# Working through a minibinder interface on a HEAT repeat protein

An arginine on one of the target's helices offers a binder several things at once: a charged tip, a long aliphatic stem and an accessible backbone. The target is a HEAT repeat domain-containing protein from unclassified Eubacteriales, and the binder is a 63-residue minibinder. All structures and binding outcomes here are computed predictions, not measurements.

Target sequence: MDLLGLLNNKAAKSTEKRAEIAEALRARHITIKEIQPLKAALDDKKMALVLEAMEAVSNKNPEIADLEWLHFARDFILSKSNSAKREASRVVGNIARLFPDDLRVAVQYLLENTGDGGTVVRWGSAYALARIIQIPAYANSELYDTLTGLCEQEQENGVKNQLLNGLKKAKKVRTL

Starting binder: QIKLSENDTLEEMVKEFEKRGKELEKELKNNKDLSEEEKKRKISSFNKAKKFMFKEHEKKEKK

Backbone model:
């Protein structure tokens, strides 16, 4: 597909652009490898549409993702754009269980974002961390105690509830 | 922007976190839009992320 042509089309609505990108990703008519070199040509809004499309695909069909999906989304977790941070974190959360040995850098970035003043960014990190903590290796790591502490100090109920739900499920796979 | 990899050595991790720590301090010192509480939270979360990464590296060293 001509991704830049689609994203630059002023006549198409954002919802239409996102849906077309998501369909192309599902059908493998475009790959993350092909999107990677286009990053410098995309402003924050266009990049958010790409990440939103990736999130939509990975939410329903996470098995489509590969390590390039993980690395692409991971690298936007600390971006300047709050929308990109959130959507990247959601993509990572949707696919993390498929790549249990490749998450250390993503977790590091997500933990940094737990200090963000914006609820949207902290919610995105909580979404992803709540899914990662359910992976047995992470459920049985010090990350469990770290997330418990973050949950206790968090004042926004939406963020807190993401962490509580993840920790509850993680507890079921912990060993003594 | 310098990025960590899944396979960095301990020395590479130390250098990366030292560089990022200095960058964070400079950003926060120059930032007029953040309260002192928000600045402390950003420092605390950076240190939690650092601790996590060094703990994970220790696990890789143990077999």
């Amino acid at each position: 597909m001509d991704l830049l042509g689609l994203l630059n089309n002023k006549a198409a609505k954002s919802t239409e652009k996102r849906a077309e990108i998501a369909e192309a990703l599902r059908a493998r008519h475009i790959t993350i490898k092909e999107i990677q070199p286009l990053k410098a040509a995309l402003d924050d809004k266009k990049m958010a549409l790409v990440l939103e499309a990736m999130e939509a695909v990975s939410n329903k069909n996470p098995e489509i993702a590969d390590l390039e999906w993980l690395h692409f989304a991971r690298d936007f977790i600390l971006s300047k754009s709050n929308s990109a941070k959130r959507e990247a974190s959601r993509v990572v959360g949707n696919i993390a269980r498929l790549f249990p040995d490749d998450l250390r850098v993503a977790v590091q970035y997500l933990l940094e974002n737990t200090g963000d003043g914006g609820t949207v960014v902290r919610w995105g990190s909580a979404y992803a961390l709540a899914r990662i903590i359910q992976i047995p290796a992470y459920a049985n790591s010090e990350l469990y105690d770290t997330l418990t502490g973050l949950c206790e100090q968090e004042q926004e109920n939406g963020v807190k509830n993401q962490l509580l739900n993840g920790l509850k499920k993680a507890k079921k796979v912990r060993t003594l | 922007q310098i990025k960590l990899s899944e396979n960095d050595t301990l020395e590479e991790m130390v250098k990366e976190f030292e560089k990022r720590g200095k960058e964070l301090e400079k950003e926060l010192k120059n930032n007029k839009d953040l309260s002192e509480e928000e600045k402390k939270r950003k420092i605390s979360s950076f240190n939690k992320a650092k601790k996590f990464m060094f703990k994970e590296h220790e696990k890789k060293e143990k077999k």

That arginine is Arg104. At the start it meets Glu6 in the binder's N-terminal loop and Phe52, Met53, Glu56 and Lys60 on helix 2. From helix 1, Phe17 rests on target Gln108 and Arg20 pairs with target Glu112.

Below, residues numbered up to 63 are always the binder's, and higher numbers are the target's. Each design is made from and compared with the parent, meaning the best design so far.

## The helices facing Gln108 and Glu112

With F46N and E56D introduced on helix 2, predicted affinity falls sharply. In the parent, Phe46 grazes Glu112 and Glu56 lies against Arg104. The mutations remove an aromatic ring and shorten an acidic side chain, but the mutant cannot be placed reliably, so contacts cannot say which matters.

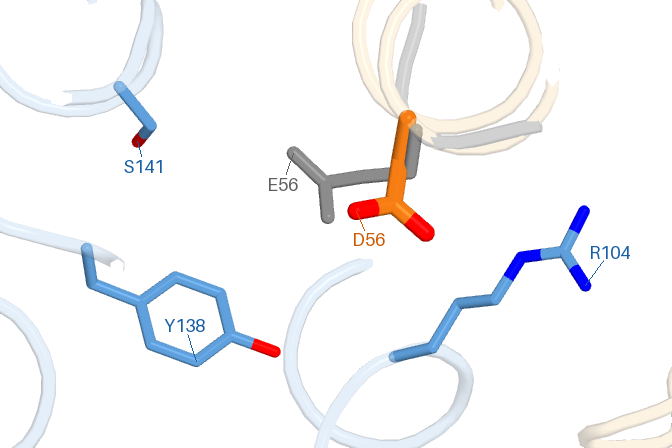
E56D near target Arg104, Tyr138 and Ser141, with the old side chain gray, the new one orange and target residues blue. These views use one predicted model apiece and draw its polar contacts as dashes; the discussion ignores those that don't recur across predictions.

With F17T, K48V and A49T, the binder is expected to bind much less tightly. Thr17 loses the contact with Gln108. On helix 2, Val48 touches Thr146 instead of Leu150, while Thr49 keeps Gln108 and adds a hydrogen bond to the Glu112 backbone. All three newcomers are beta-branched, which helices tend to dislike, and that may outweigh the added bond.

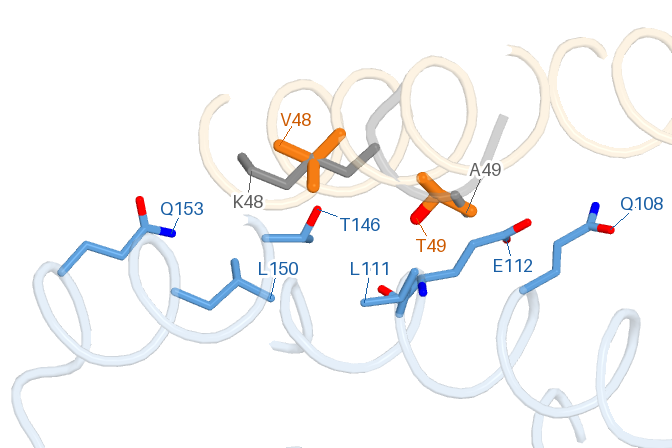
A49T and K48V with target Gln108, Glu112, Thr146 and Leu150.

Honestly, the F17Y, R41H, K42S mutant looks like a big step backward in the prediction. The parent's Arg41 sits against Gly115, close to the like-charged Arg122, and Lys42 brushes Gly115 and Asp116 in a target loop. No trustworthy pose emerges for the mutant, leaving the loss unexplained.

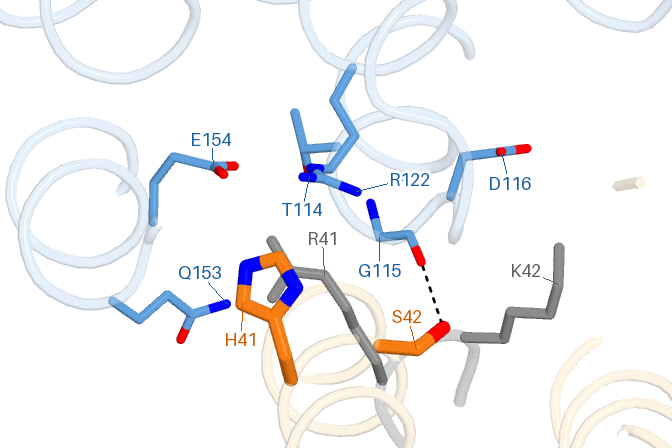
R41H and K42S with target Gly115, Asp116 and Arg122.

With F17R, E38Q and A49V, modelled affinity drops steeply. Arg17 trades packing on Gln108 for a salt bridge to Glu112, Val49 moves from Gln108 to Leu111 and Glu112, and Gln38 loses a faint touch on Gly117. Ser45 also lets go of Glu112, and the Glu6 salt bridge to Arg104 disappears. Uncovering Gln108 plausibly contributes to the cost.

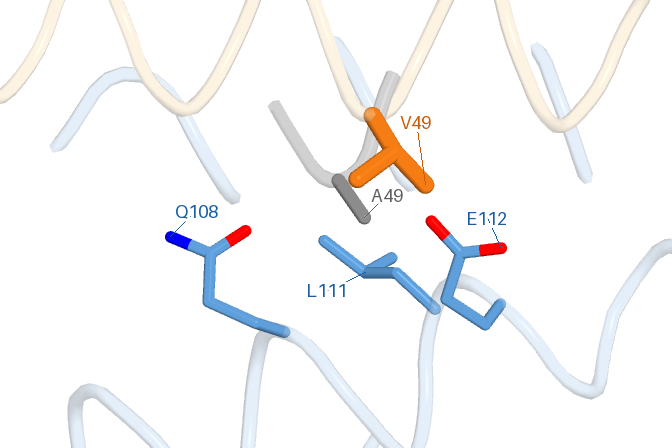
A49V with target Gln108, Leu111 and Glu112.

Predicted affinity after Q1P and F46H stands below the parent's. Pro1 gives up only a glancing contact with Leu78. His46 packs against Glu112 and hydrogen bonds to it, but Arg20 loses its salt bridge to that same glutamate. The new bond may simply displace a more useful one.

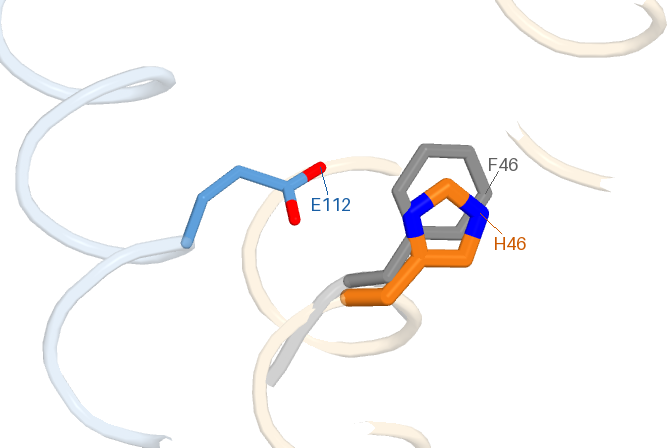
F46H beside target Glu112.

## The Tyr138 pocket and the Gly115 loop

With R41I and F52W introduced, computed affinity falls a long way. Phe52 occupies a largely hydrophobic pocket formed by Arg104, Val107, Leu111, Tyr138 and Leu143. Trp52 keeps those neighbors and adds Gln108, while Ile41 still meets Gly115. However, Lys48 leaves Leu150 and the Ser45 hydrogen bond moves from the backbone of Glu112 to that of Gly115, suggesting that helix 2 settles differently.

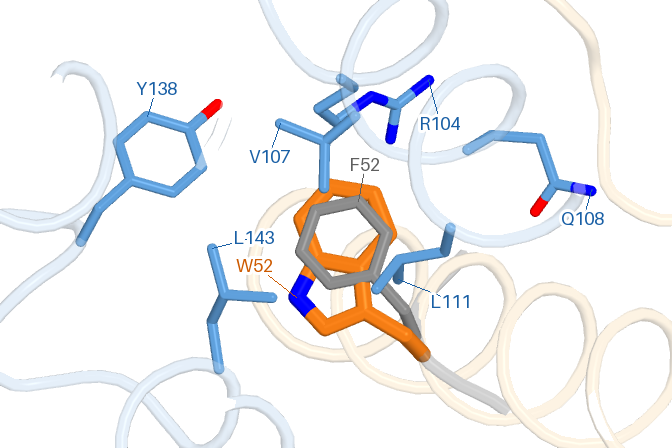
F52W with target Arg104, Val107, Gln108, Leu111, Tyr138 and Leu143.

With R41K and F52W, the binder is expected to bind far less tightly. Lys41 only skims Gly115, Trp52 loses Leu143, and the same changes at Ser45 and Lys48 recur. Since the loss persists with the charge at 41 preserved, the bulkier ring is the likelier cause in this parent, though it is not tested alone.

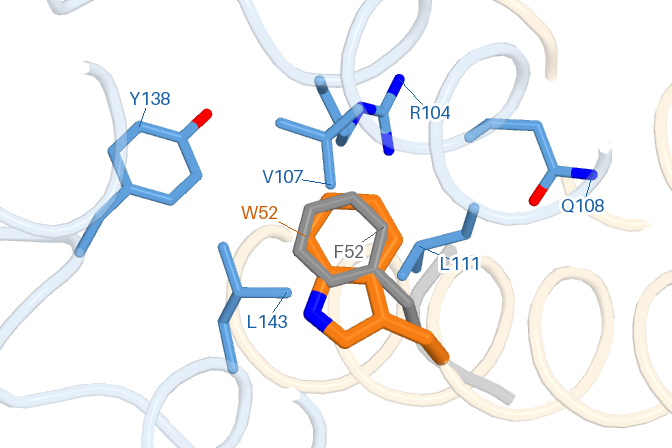
F52W among target Val107, Leu111, Tyr138 and Leu143.

## The N-terminal loop and the surface around Arg104

The S5A, F17W, E38V mutant looks like a wash in the prediction. Trp17 covers Gln108 as phenylalanine does, and Val38 stays peripheral. Ala5 gains a backbone hydrogen bond to Arg104 while Glu6 loses part of its hold there, so gains and losses may cancel. The starting design remains the parent.

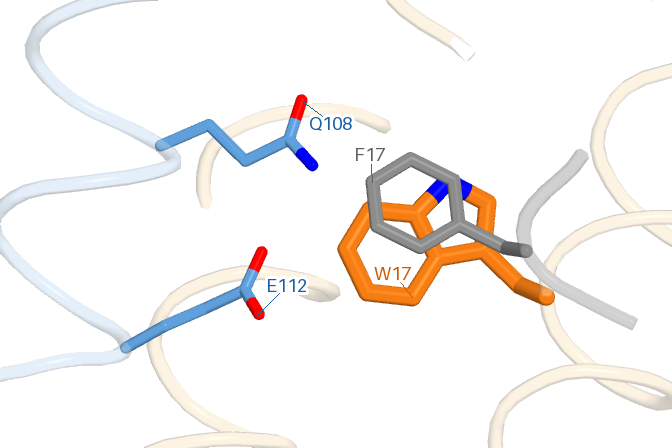
F17W with target Gln108 and Glu112.

With I2S and L4F, predicted affinity rises, and both mutations carry forward. Position 2 has no lasting target contact either way. Leu4 only brushes Val105, Gln108 and Tyr109, whereas Phe4 packs against them and hydrogen bonds to Tyr109 through its backbone. The broad ring probably fills a surface that leucine hardly reaches, although the two mutations are not separated.

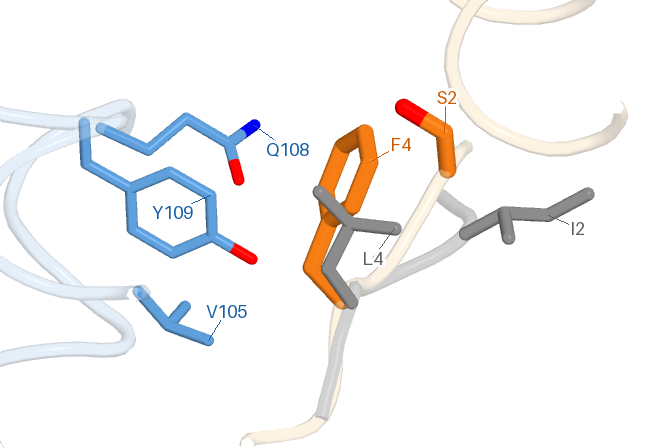
L4F and I2S with target Val105, Gln108 and Tyr109.

Modelled affinity after E6D, M53R and E56L stands above the parent's, making this the new parent. Asp6 keeps the hydrogen bonds to the Arg104 and Val105 backbone, despite losing the salt bridge and sitting near the like-charged Asp102. Arg53 preserves methionine's packing on Arg104 and Gln108 and adds a hydrogen bond to Gln108. Leu56 lies against Arg104, where a nonpolar side chain could suit the arginine's stem. Elsewhere, Phe46 closes onto Glu112 and Lys48 leaves Leu150. No single mutation can claim the gain.

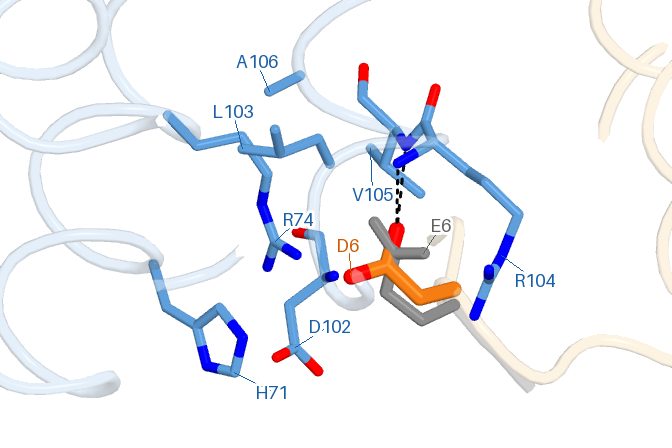
E6D with target Asp102, Arg104 and Val105.

## Along helix 2, from Asp116 to Glu142

With R41G, K42R and S45G introduced, predicted affinity holds steady, and the parent stays. In this parent, Arg41 hardly touches the target, Lys42 pairs with Asp116 near the like-charged Lys85, and Ser45 meets Glu112 and bonds to the Gly115 backbone. The glycines make only light contact, while Arg42 swaps the salt bridge for a backbone-to-backbone bond with Gly115. New packing by Lys48 and Ala49 may compensate.

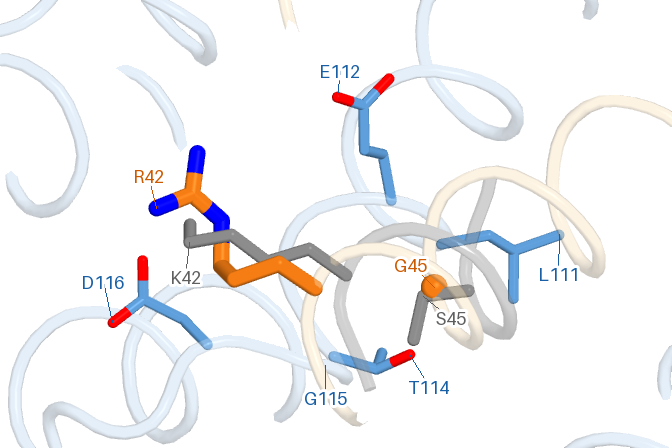
S45G and K42R with target Glu112, Gly115 and Asp116.

With S5A, F17M and K55F, the binder is expected to bind much more weakly. Ala5 stays marginal and Met17 still reaches Gln108. Phe55 lies against Ser141 and Glu142 but cannot reproduce the Lys55 salt bridge to Glu142. Losing that charge pair, the ring at 17, or both could account for the drop.

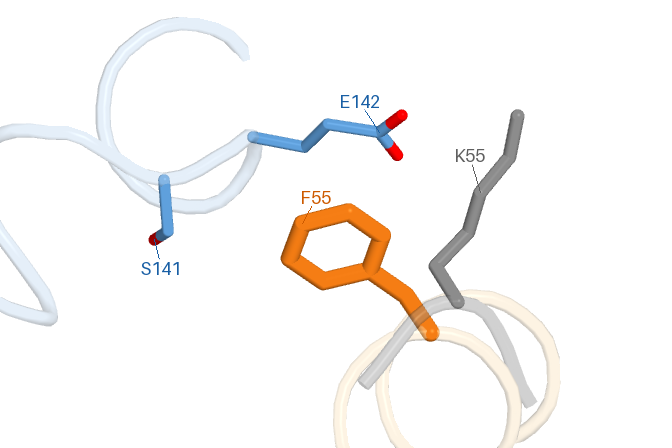
K55F with target Ser141 and Glu142.

Honestly, the S45G, F52W mutant looks like a wash in predicted affinity, and it is not kept. Gly45 gives up serine's hydrogen bond. Trp52 retains the pocket contacts, adds Gln108 and Glu142, and bonds to the Arg104 backbone, while the Lys55 salt bridge disappears. So tryptophan can be tolerated, perhaps because Gly45 or the mutations already inherited let the helix accommodate it.

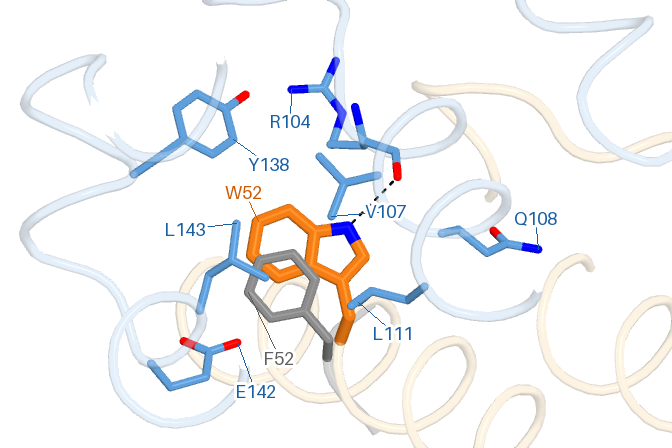
F52W with target Arg104, Leu111, Tyr138, Glu142 and Leu143.

## The pocket and its Arg104 rim

With K42R, F52M and L56R, computed affinity plunges. The binder shifts, none of the new side chains holds a target contact, and Asp6 loses its bonds to Arg104. K42R has already appeared in a neutral design, so suspicion falls on removing the pocket's aromatic ring and placing a positive charge beside Arg104.

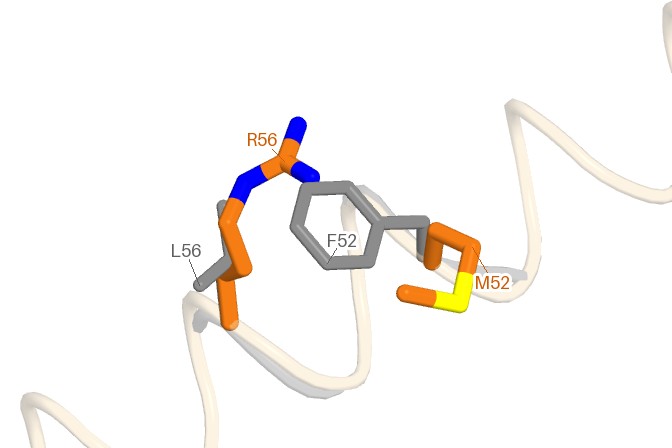
F52M and L56R, with the old binder laid onto the new pose and no target residue close enough to draw.

Predicted affinity after D6Q and F52Y stands far below the parent's. Gln6 still bonds to Arg104 and reaches Asp101, but loses aspartate's bonds to the Arg104 and Val105 backbone. Tyr52 picks up Arg104 and Gln108 at the expense of Tyr138 and Leu143, possibly because its hydroxyl is awkward to bury. Either change could be costly.

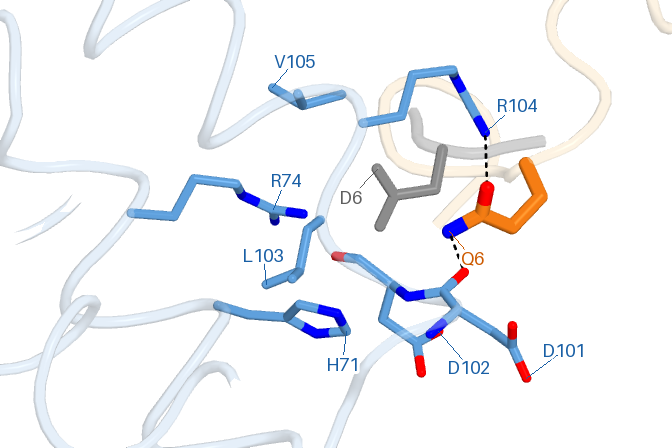
D6Q with target Asp101, Asp102, Arg104 and Val105.

With A49K, R53L and L56F introduced, modelled affinity falls heavily. In the parent, Ala49 sits against Gln108, Arg53 hydrogen bonds to it and Leu56 covers Arg104. Crowding at 49 and loss of the polar tip at 53 are reasonable guesses, but there is no dependable pose to check them against.

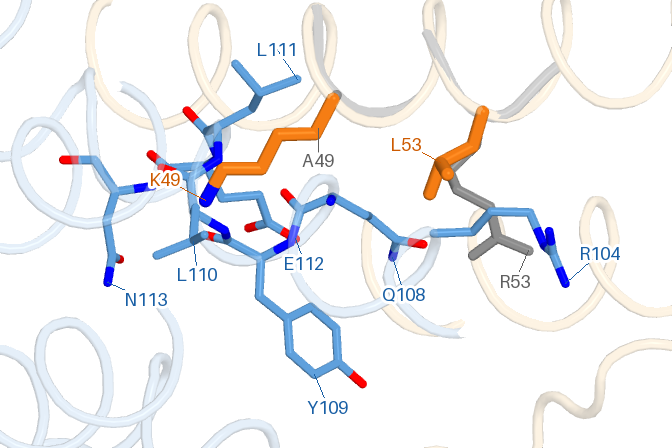
A49K and R53L laid onto the parent's pose, with target Arg104, Gln108, Leu111 and Glu112.

## The interface as a whole

The best design carries I2S, L4F, E6D, M53R and E56L. It is predicted to bind far better than the start, with a confidently modelled interface.

Final binder: QSKFSDNDTLEEMVKEFEKRGKELEKELKNNKDLSEEEKKRKISSFNKAKKFRFKLHEKKEKK

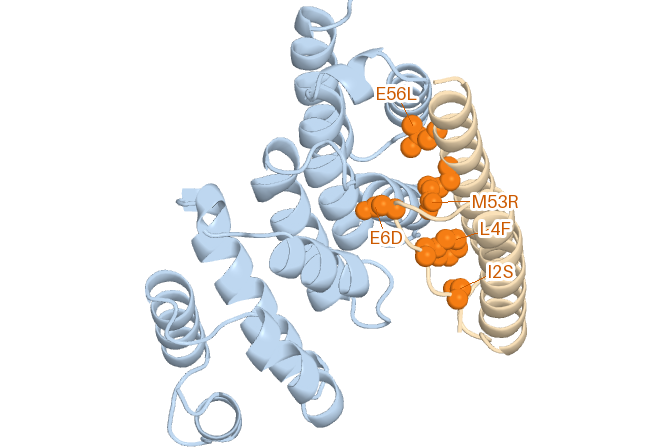
The final complex, with the target pale blue, the binder pale orange and side chains that differ from the start as orange spheres.

Because the mutations come in groups, the preferences at each position are inferences. In the binder's loop, the predictions favor phenylalanine at 4 against Val105, Gln108 and Tyr109, and an acidic residue at 6 bonding to the backbone of Arg104 and Val105. Around Gln108 they favor phenylalanine or possibly tryptophan at 17, a small alanine at 49, and a long hydrogen bond donor such as arginine at 53. Phenylalanine is the most dependable pocket residue at 52, with leucine at 56 beside Arg104 and positive charges at 20 and 55 facing Glu112 and Glu142.

Positions 41, 42 and 45 appear more forgiving in the final design. The predictions argue against enlarging Ala49, removing the ring at 17 or 52, putting tyrosine in the pocket, or giving up Arg20's salt bridge for a new hydrogen bond. Tryptophan at 52 at best breaks even, so extra contacts alone are a poor reason to keep a mutation.